User: Which surface of the target, a Mycobacteriaceae transposase, does this nanobody cover?

Target: MPFLGCDHGSVAVGGLPEIDVARVQRWCAGQVPEHVRDQVRVECDVAPRHLTICECRPPWREDFGPDWTRFPIARLHYTKATGLWTLYWRDSNEKYHRYAPLDPSPQVQDLLDYLDARADPIFWG

Starting nanobody: QVQLQESGGGLVQAGGSLRLSCAASGRTFSSYAMGWFRQAPGKEREFVAAVSPGGGRTYYADSVKGRFTISRDNAKNTVFLQMNSLKPEDTAVYYCAGSKLFFGLGVLELVYYWGKGTQVTVSS

Predicted starting complex, target first:
């Protein structure tokens, strides 16, 4: 086992629909103007069956090290068997729960549009 | 469209206290991060405090930590700034502010909503 080094590649078994992942990544990139990205970002963490949208800022003090602070806003879970995306929210104990008020959708954009509408504060802290 | 209106400013002696209020009108107030900025004459507008949309996270400028407390009441669409142990250096117009992103309150270009301001004057 010793010879195989880092294998932290993001390749997920079964994979998420690449077009949908690209849509979410573009949506995240569009949340802030390019010239302020050194101060705040919205990013998407890719996992085998879900995307997690995070609000991010750089270390607010130089002595805190180089790691960015990441605050999860929402999780988009993909169910391969149905082809549907489901919106999840994160509670104060860092557990994710299905967001019942919004039905799953084959169009990930429907979930992004719901987040853009700012209808529920539960996603935003 | 969100409109913000501050109240509670005034004249107070050093060491005193004031409580500012910011009434918000419009839809989706509870989904916006809210904060306070201030601007003294001849100076740039500076960040004072922020509270996340749900109220679970707060941030303060170093100059006000321990003296000021931000809070929000989403049922009343109101943001508060409790200012204690006031100093002459706290004299400024205080502005209520709103952003779509909690961390966006640290970046002036990401503050989308501003109130009209309320004057706070701290006499020595």
């Amino acid at each position: 086992m010793p010879f195989l080094g880092c294998d932290h590649g993001s390749v997920a078994v079964g994979g998420l629909p690449e077009i949908d992942v690209a849509r979410v990544q573009r949506w995240c990139a569009g949340q802030v103007p390019e010239h302020v990205r050194d101060q705040v970002r919205v990013e998407c963490d890719v996992a085998p069956r879900h995307l997690t949208i995070c609000e991010c800022r750089p270390p607010w003090r130089e002595d805190f090290g180089p790691d960015w602070t990441r605050f999860p806003i929402a999780r988009l879970h993909y169910t391969k068997a149905t082809g549907l995306w489901t919106l999840y929210w994160r509670d104060s104990n860092e557990k994710y729960h299905r967001y019942a008020p919004l039905d799953p959708s084959p169009q990930v954009q429907d979930l992004l549009d719901y987040l853009d509408a700012r209808a529920d504060p539960i996603f935003w802290g | 469209q969100v409109q913000l209106q501050e109240s509670g400013g005034g004249l107070v002696q050093a060491g005193g206290s004031l409580r500012l209020s910011c009434a918000a009108s419009g839809r989706t107030f509870s989904s916006y991060a809210m904060g306070w900025f201030r601007q003294a004459p001849g100076k740039e507008r500076e960040f004072v405090a922020a509270v996340s949309p749900g109220g679970g996270r707060t941030y303060y400028a170093d100059s006000v930590k321990g003296r000021f407390t931000i809070s929000r009441d989403n049922a009343k669409n109101t943001v508060f700034l409790q200012m204690n142990s006031l100093k002459p250096e706290d004299t400024a117009v205080y502005y209520c502010a709103g952003s779509k992103l909690f961390f966006g309150l640290g970046v002036l270009e990401l503050v989308y909503y501003w109130g009209k301001g309320t004057q706070v004057t701290v006499s020595s």

Reply: It covers the strands bearing target V42, E55 and F71, the loop around V36, and the chain's end from R118 to G125. Numbering runs sequentially along each chain, without an antibody scheme. All structures and binding effects here are model predictions, and experiments might disagree.

User: What is the expected binding outcome of S31->K + G54->L + G106->Q?

Reply: Probably improved binding, so this mutant becomes the current lead. In CDR2, L54 keeps glycine's backbone hydrogen bond to target G125 and adds packing against P121, I122 and G125. In CDR1, K31 still touches target R118 but loses serine's hydrogen bond, while Q106 in CDR3 grazes target R57. The added nonpolar contact plausibly helps, though no edit is isolated.

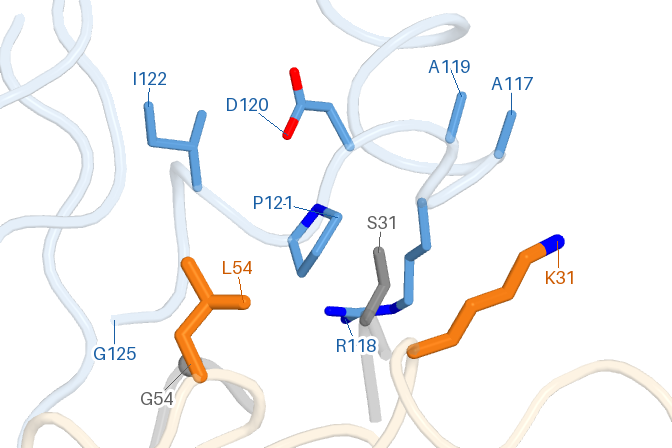
S31->K and G54->L near target R118, P121, I122 and G125, with old side chains gray, new ones orange and target residues blue. Throughout, dashed lines are the polar contacts of just the one model drawn; the text goes by what most predictions agree on, which may be fewer bonds.

User: Does the nanobody bind better with P53->D + F103->L + G104->R?

Reply: No, it is predicted to be far worse, with no reliable placement on the target. In the lead, P53 rests on target W124, and CDR3's F103 lies across V40, E55, C56 and R57. Adding charges at these close quarters or losing the ring could be responsible.

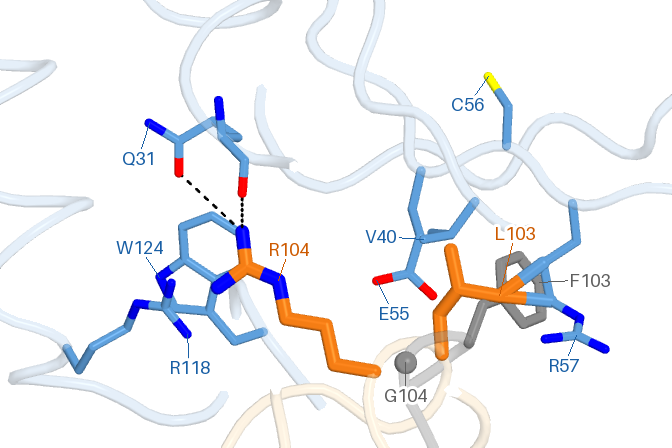
F103->L and G104->R near target V40, E55, C56 and R57.

User: Does R57->N in the nanobody compromise binding relative to the current lead?

Reply: No, it roughly matches it in the predictions and is not kept. Either side chain at this CDR2 position leans on target F71, so that contact apparently needs no charge.

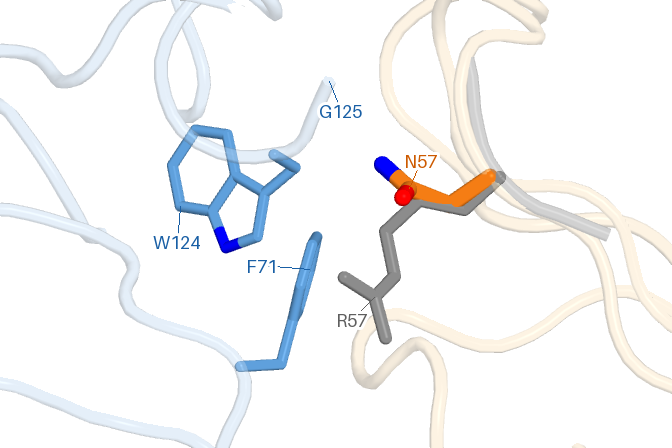
Binder R57->N beside target F71, W124 and G125.

User: What should we expect from G56->R?

Reply: Probably improved binding, and the edit joins the lead. This CDR2 residue trades a backbone hydrogen bond for packing against target G125. Binder R57 also gains a salt bridge to target E55, and K31 a hydrogen bond to the target's A117 backbone, so the benefit may be partly indirect.

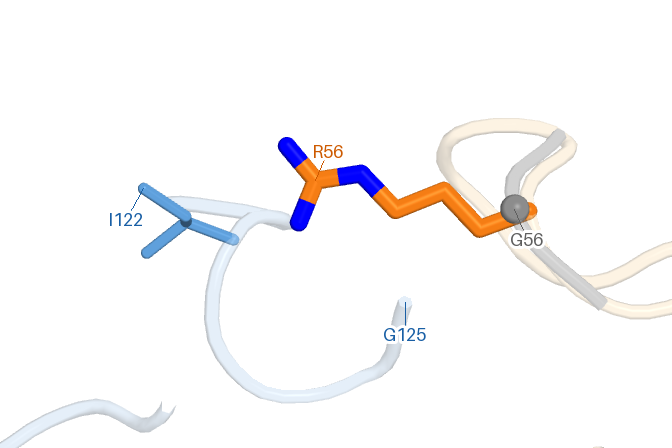
G56->R beside target I122 and G125.

User: Is binding better with K100->R?

Reply: No, predicted binding is about the same, and the lead stands. This CDR3 residue keeps its backbone hydrogen bond to target R118 and now also forms a salt bridge with D116. The extra contact brings no clear gain.

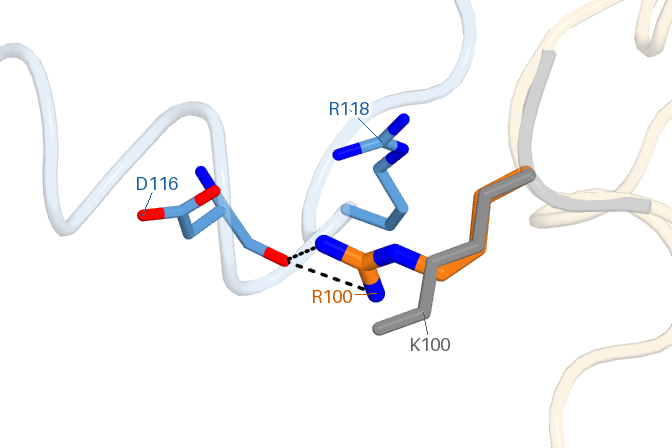
K100->R near target D116 and R118.

User: Does binder R57->N compromise binding now that R56 is present?

Reply: No, the prediction again matches the lead, which stays. Asparagine retains target F71 but loses the E55 salt bridge and a hydrogen bond to the W124 backbone. New contacts from binder R56 to G125 and F102 to F71 may compensate.

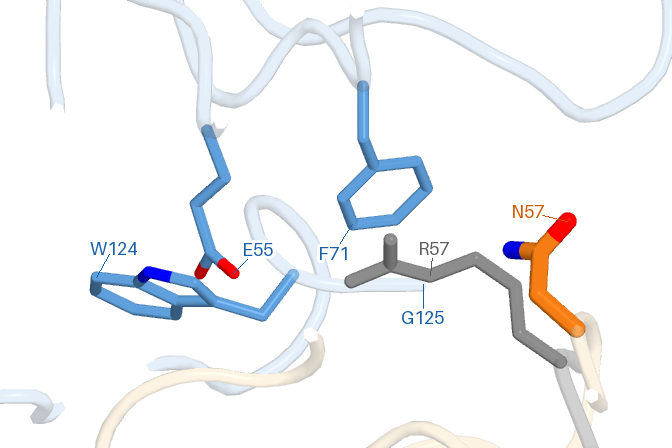
Binder R57->N near target E55, F71 and W124.

User: What is the likely outcome of K31->R?

Reply: Probably unchanged binding, so K31 remains. Arginine hydrogen-bonds to the backbone of target R118 as well as A117, but the two long, positive side chains seem interchangeable here.

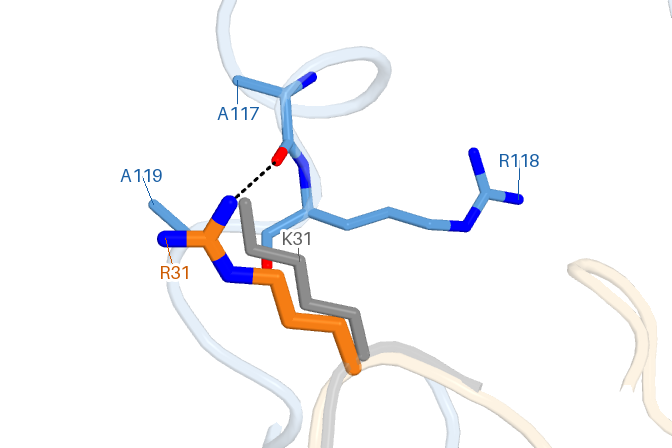
K31->R beside target A117 and R118.

User: Does it bind better with S52->E + P53->L + R56->E + L101->P?

Reply: No, the prediction is far worse, without a dependable binding arrangement. The lead's S52, P53 and R56 hold target W124 and G125, while L101 in CDR3 touches V42 and E55. Glutamates might be repelled by the chain's terminal carboxylate, and proline could distort CDR3, but those effects cannot be separated.

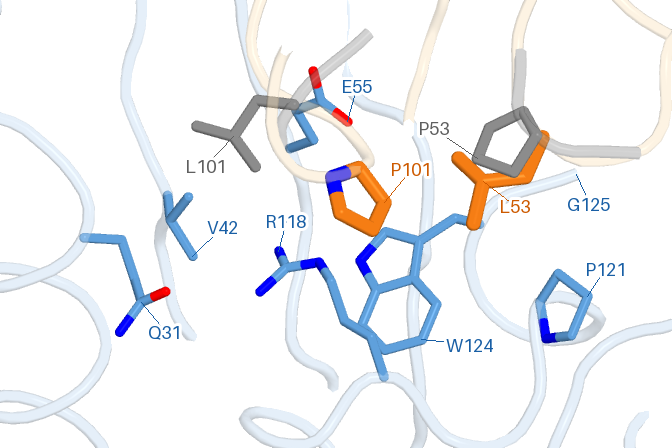
L101->P and P53->L, overlaid on the lead's pose, near target V42, E55 and W124.

User: Does F103->P compromise binding?

Reply: No, it is predicted to match the lead and is not adopted. Proline still packs against target V40, E55 and R57, although the C56 contact and the backbone hydrogen bonds from binder 102 and 103 to E55 disappear. An aromatic ring therefore seems dispensable, so its loss alone is a doubtful explanation for the mutant containing L103.

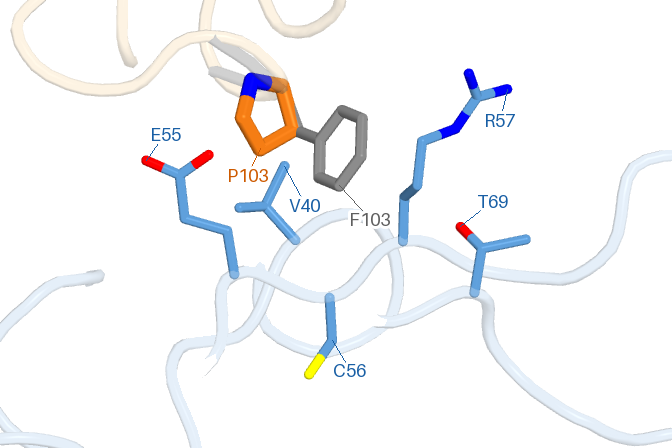
F103->P against target V40, E55, C56 and R57.

User: What is expected of S52->K + R57->T + F102->H + E109->S?

Reply: Probably greatly diminished binding, and no trustworthy pose emerges. The lead's S52 hydrogen-bonds to target G125, its R57 and F102 engage E55, and E109 in CDR3 hydrogen-bonds to H35. Since position 57 tolerates asparagine, the other edits look more suspect.

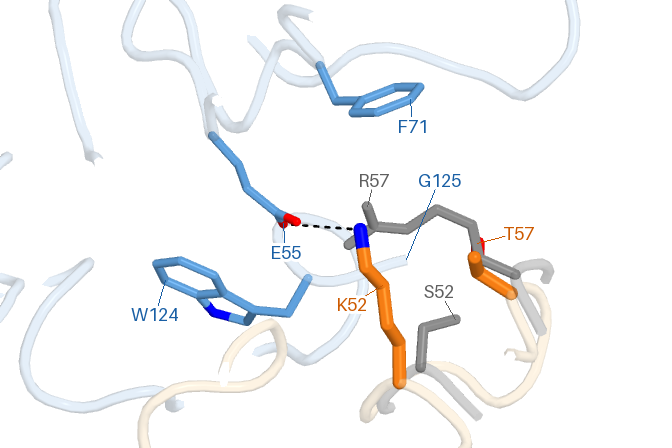
Binder S52->K and R57->T near target E55, F71, W124 and G125.

User: Does Y59->I make it bind better?

Reply: No, about the same by prediction, so tyrosine stays. This CDR2 residue exchanges a hydrogen bond and packing with target R57 for nonpolar contact with W60, and binder R57 loses its salt bridge. The trade appears even.

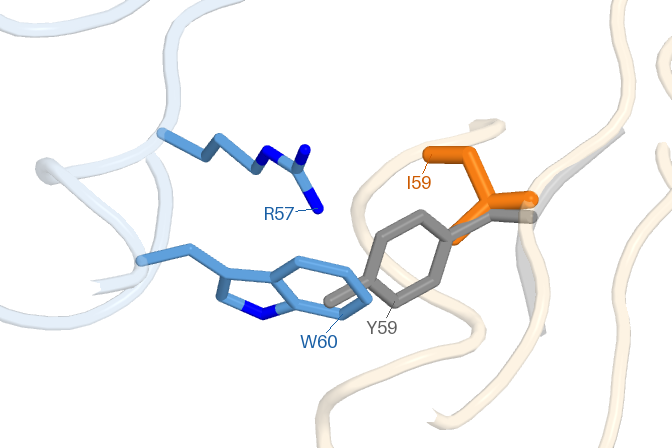
Y59->I near target R57 and W60.

User: Does K31->R + L54->G + R56->G compromise binding?

Reply: Yes, severely, according to the predictions. G54 keeps the backbone bond to target G125 but no longer packs on P121 and I122, and G56 only brushes G125. Binder R57's salt bridge goes too. Because K31->R alone is neutral, the return to glycines is the likely cause.

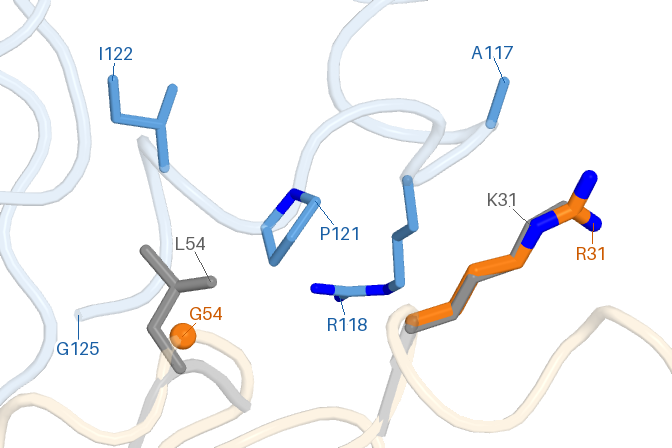
L54->G and K31->R near target R118, P121, I122 and G125.

User: What outcome is expected from S52->T + Y59->N + G104->K + E109->P?

Reply: Probably much weaker binding. T52 preserves the hydrogen bond to target G125, but N59 scarcely reaches target R57, K104 finds no stable partner, and P109 gives up H35 and V36. Binder L101 also leaves V42 and E55, suggesting that CDR3 is unsettled.

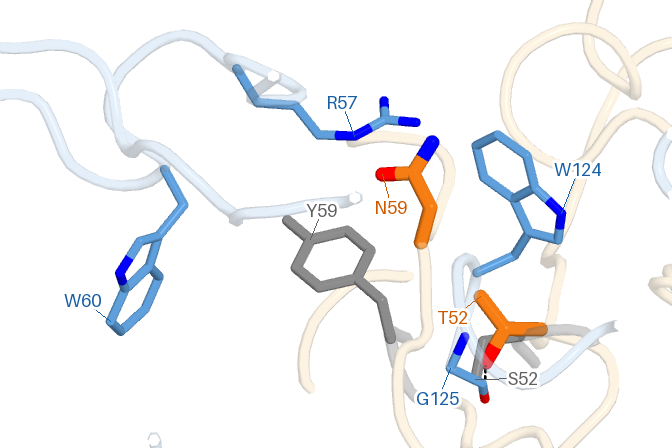
S52->T and Y59->N near target R57, W60, W124 and G125.

User: Is binding better with K31->I + R57->L + K100->R + L101->N?

Reply: No, it is predicted to be far worse. I31 loses the bond to target A117, and L57 keeps only F71. N101 leaves target V42 and hardly meets E55. K100->R is harmless alone, so suspicion falls on the others, perhaps the polar residue replacing leucine.

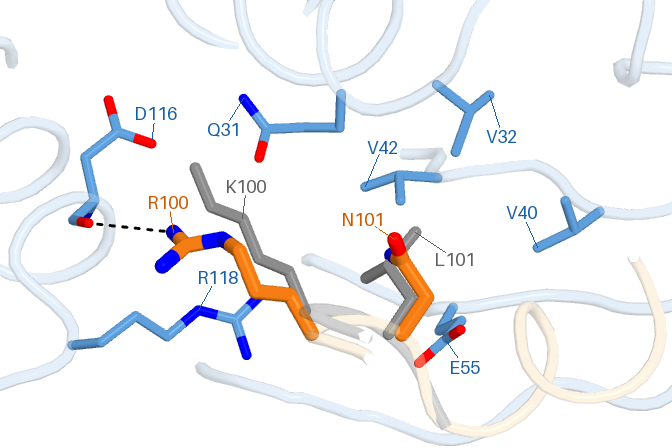
L101->N and K100->R near target V42, E55, D116 and R118.

User: Does R56->D + R57->K + Y59->G + Q106->M compromise binding?

Reply: Yes, predicted binding drops sharply, and the pose becomes uncertain. The edits remove the lead's hydrogen-bonding side chains at 59 and 106, both partners of target R57, and put an acid beside G125. The mutant containing E56 fares similarly, though neither isolates that charge.

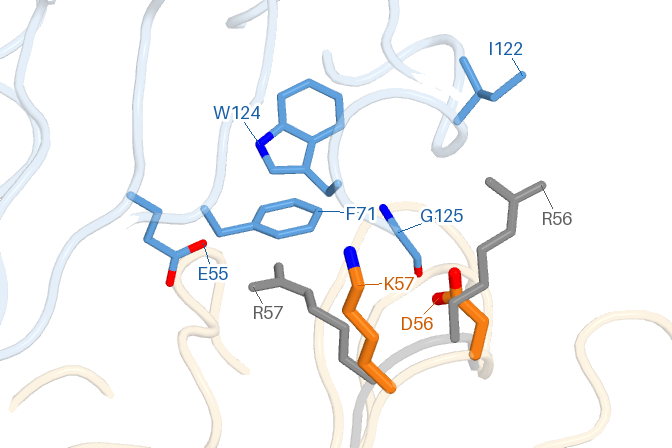
Binder R57->K and R56->D, overlaid on the lead's pose, near target E55, F71 and G125.

User: What is the expected outcome of R57->N + K100->R + L108->P + Y112->D?

Reply: Probably improved binding, making this the current lead. N57 loses the E55 salt bridge but keeps target F71 and W124. R100 adds a hydrogen bond to target Q31 and a salt bridge to D116, while binder F102 and F103 gain F71 and T69. Positions 108 and 112 make no lasting target contact before or after, and the other edits are neutral individually, so the contacts do not fully explain the gain.

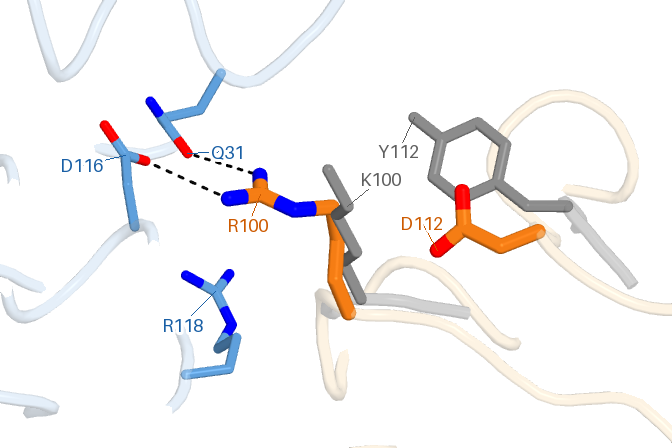
K100->R and Y112->D, with target Q31, D116 and R118.

User: Which design is best overall, and what does this target want?

Reply: That last mutant, which has a confidently modelled interface and is predicted to bind far better than the start. It carries S31->K + G54->L + G56->R + R57->N + K100->R + G106->Q + L108->P + Y112->D.

Final nanobody: QVQLQESGGGLVQAGGSLRLSCAASGRTFSKYAMGWFRQAPGKEREFVAAVSPLGRNTYYADSVKGRFTISRDNAKNTVFLQMNSLKPEDTAVYYCAGSRLFFGLQVPELVDYWGKGTQVTVSS

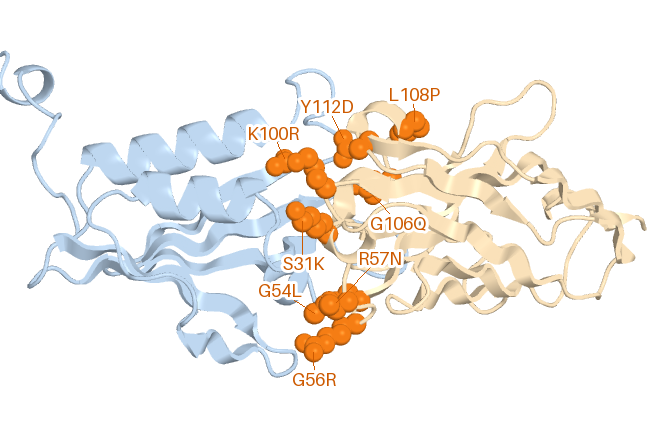
The whole final complex, with the target pale blue, the binder pale orange and changed side chains as orange spheres.

The predictions favor a CDR2 that wraps the target's chain end, with a small hydroxyl at 52, proline at 53 against W124, leucine at 54 over P121 and I122, and arginine at 56 beside G125. Lysine or arginine suits 31 and 100, near target R118, while 57 accepts arginine or asparagine against F71.

In CDR3, the favored designs keep nonpolar residues at 101 to 103 around target E55, with phenylalanine or proline at 103. V107 and L110 cover the target's V36 loop, and E109 bonds to H35.

The predictions argue against returning both 54 and 56 to glycine. More tentatively, since these edits appear only in combinations, they disfavor charges at 52, 53 or 104, acids at 56, and replacing L101 or E109.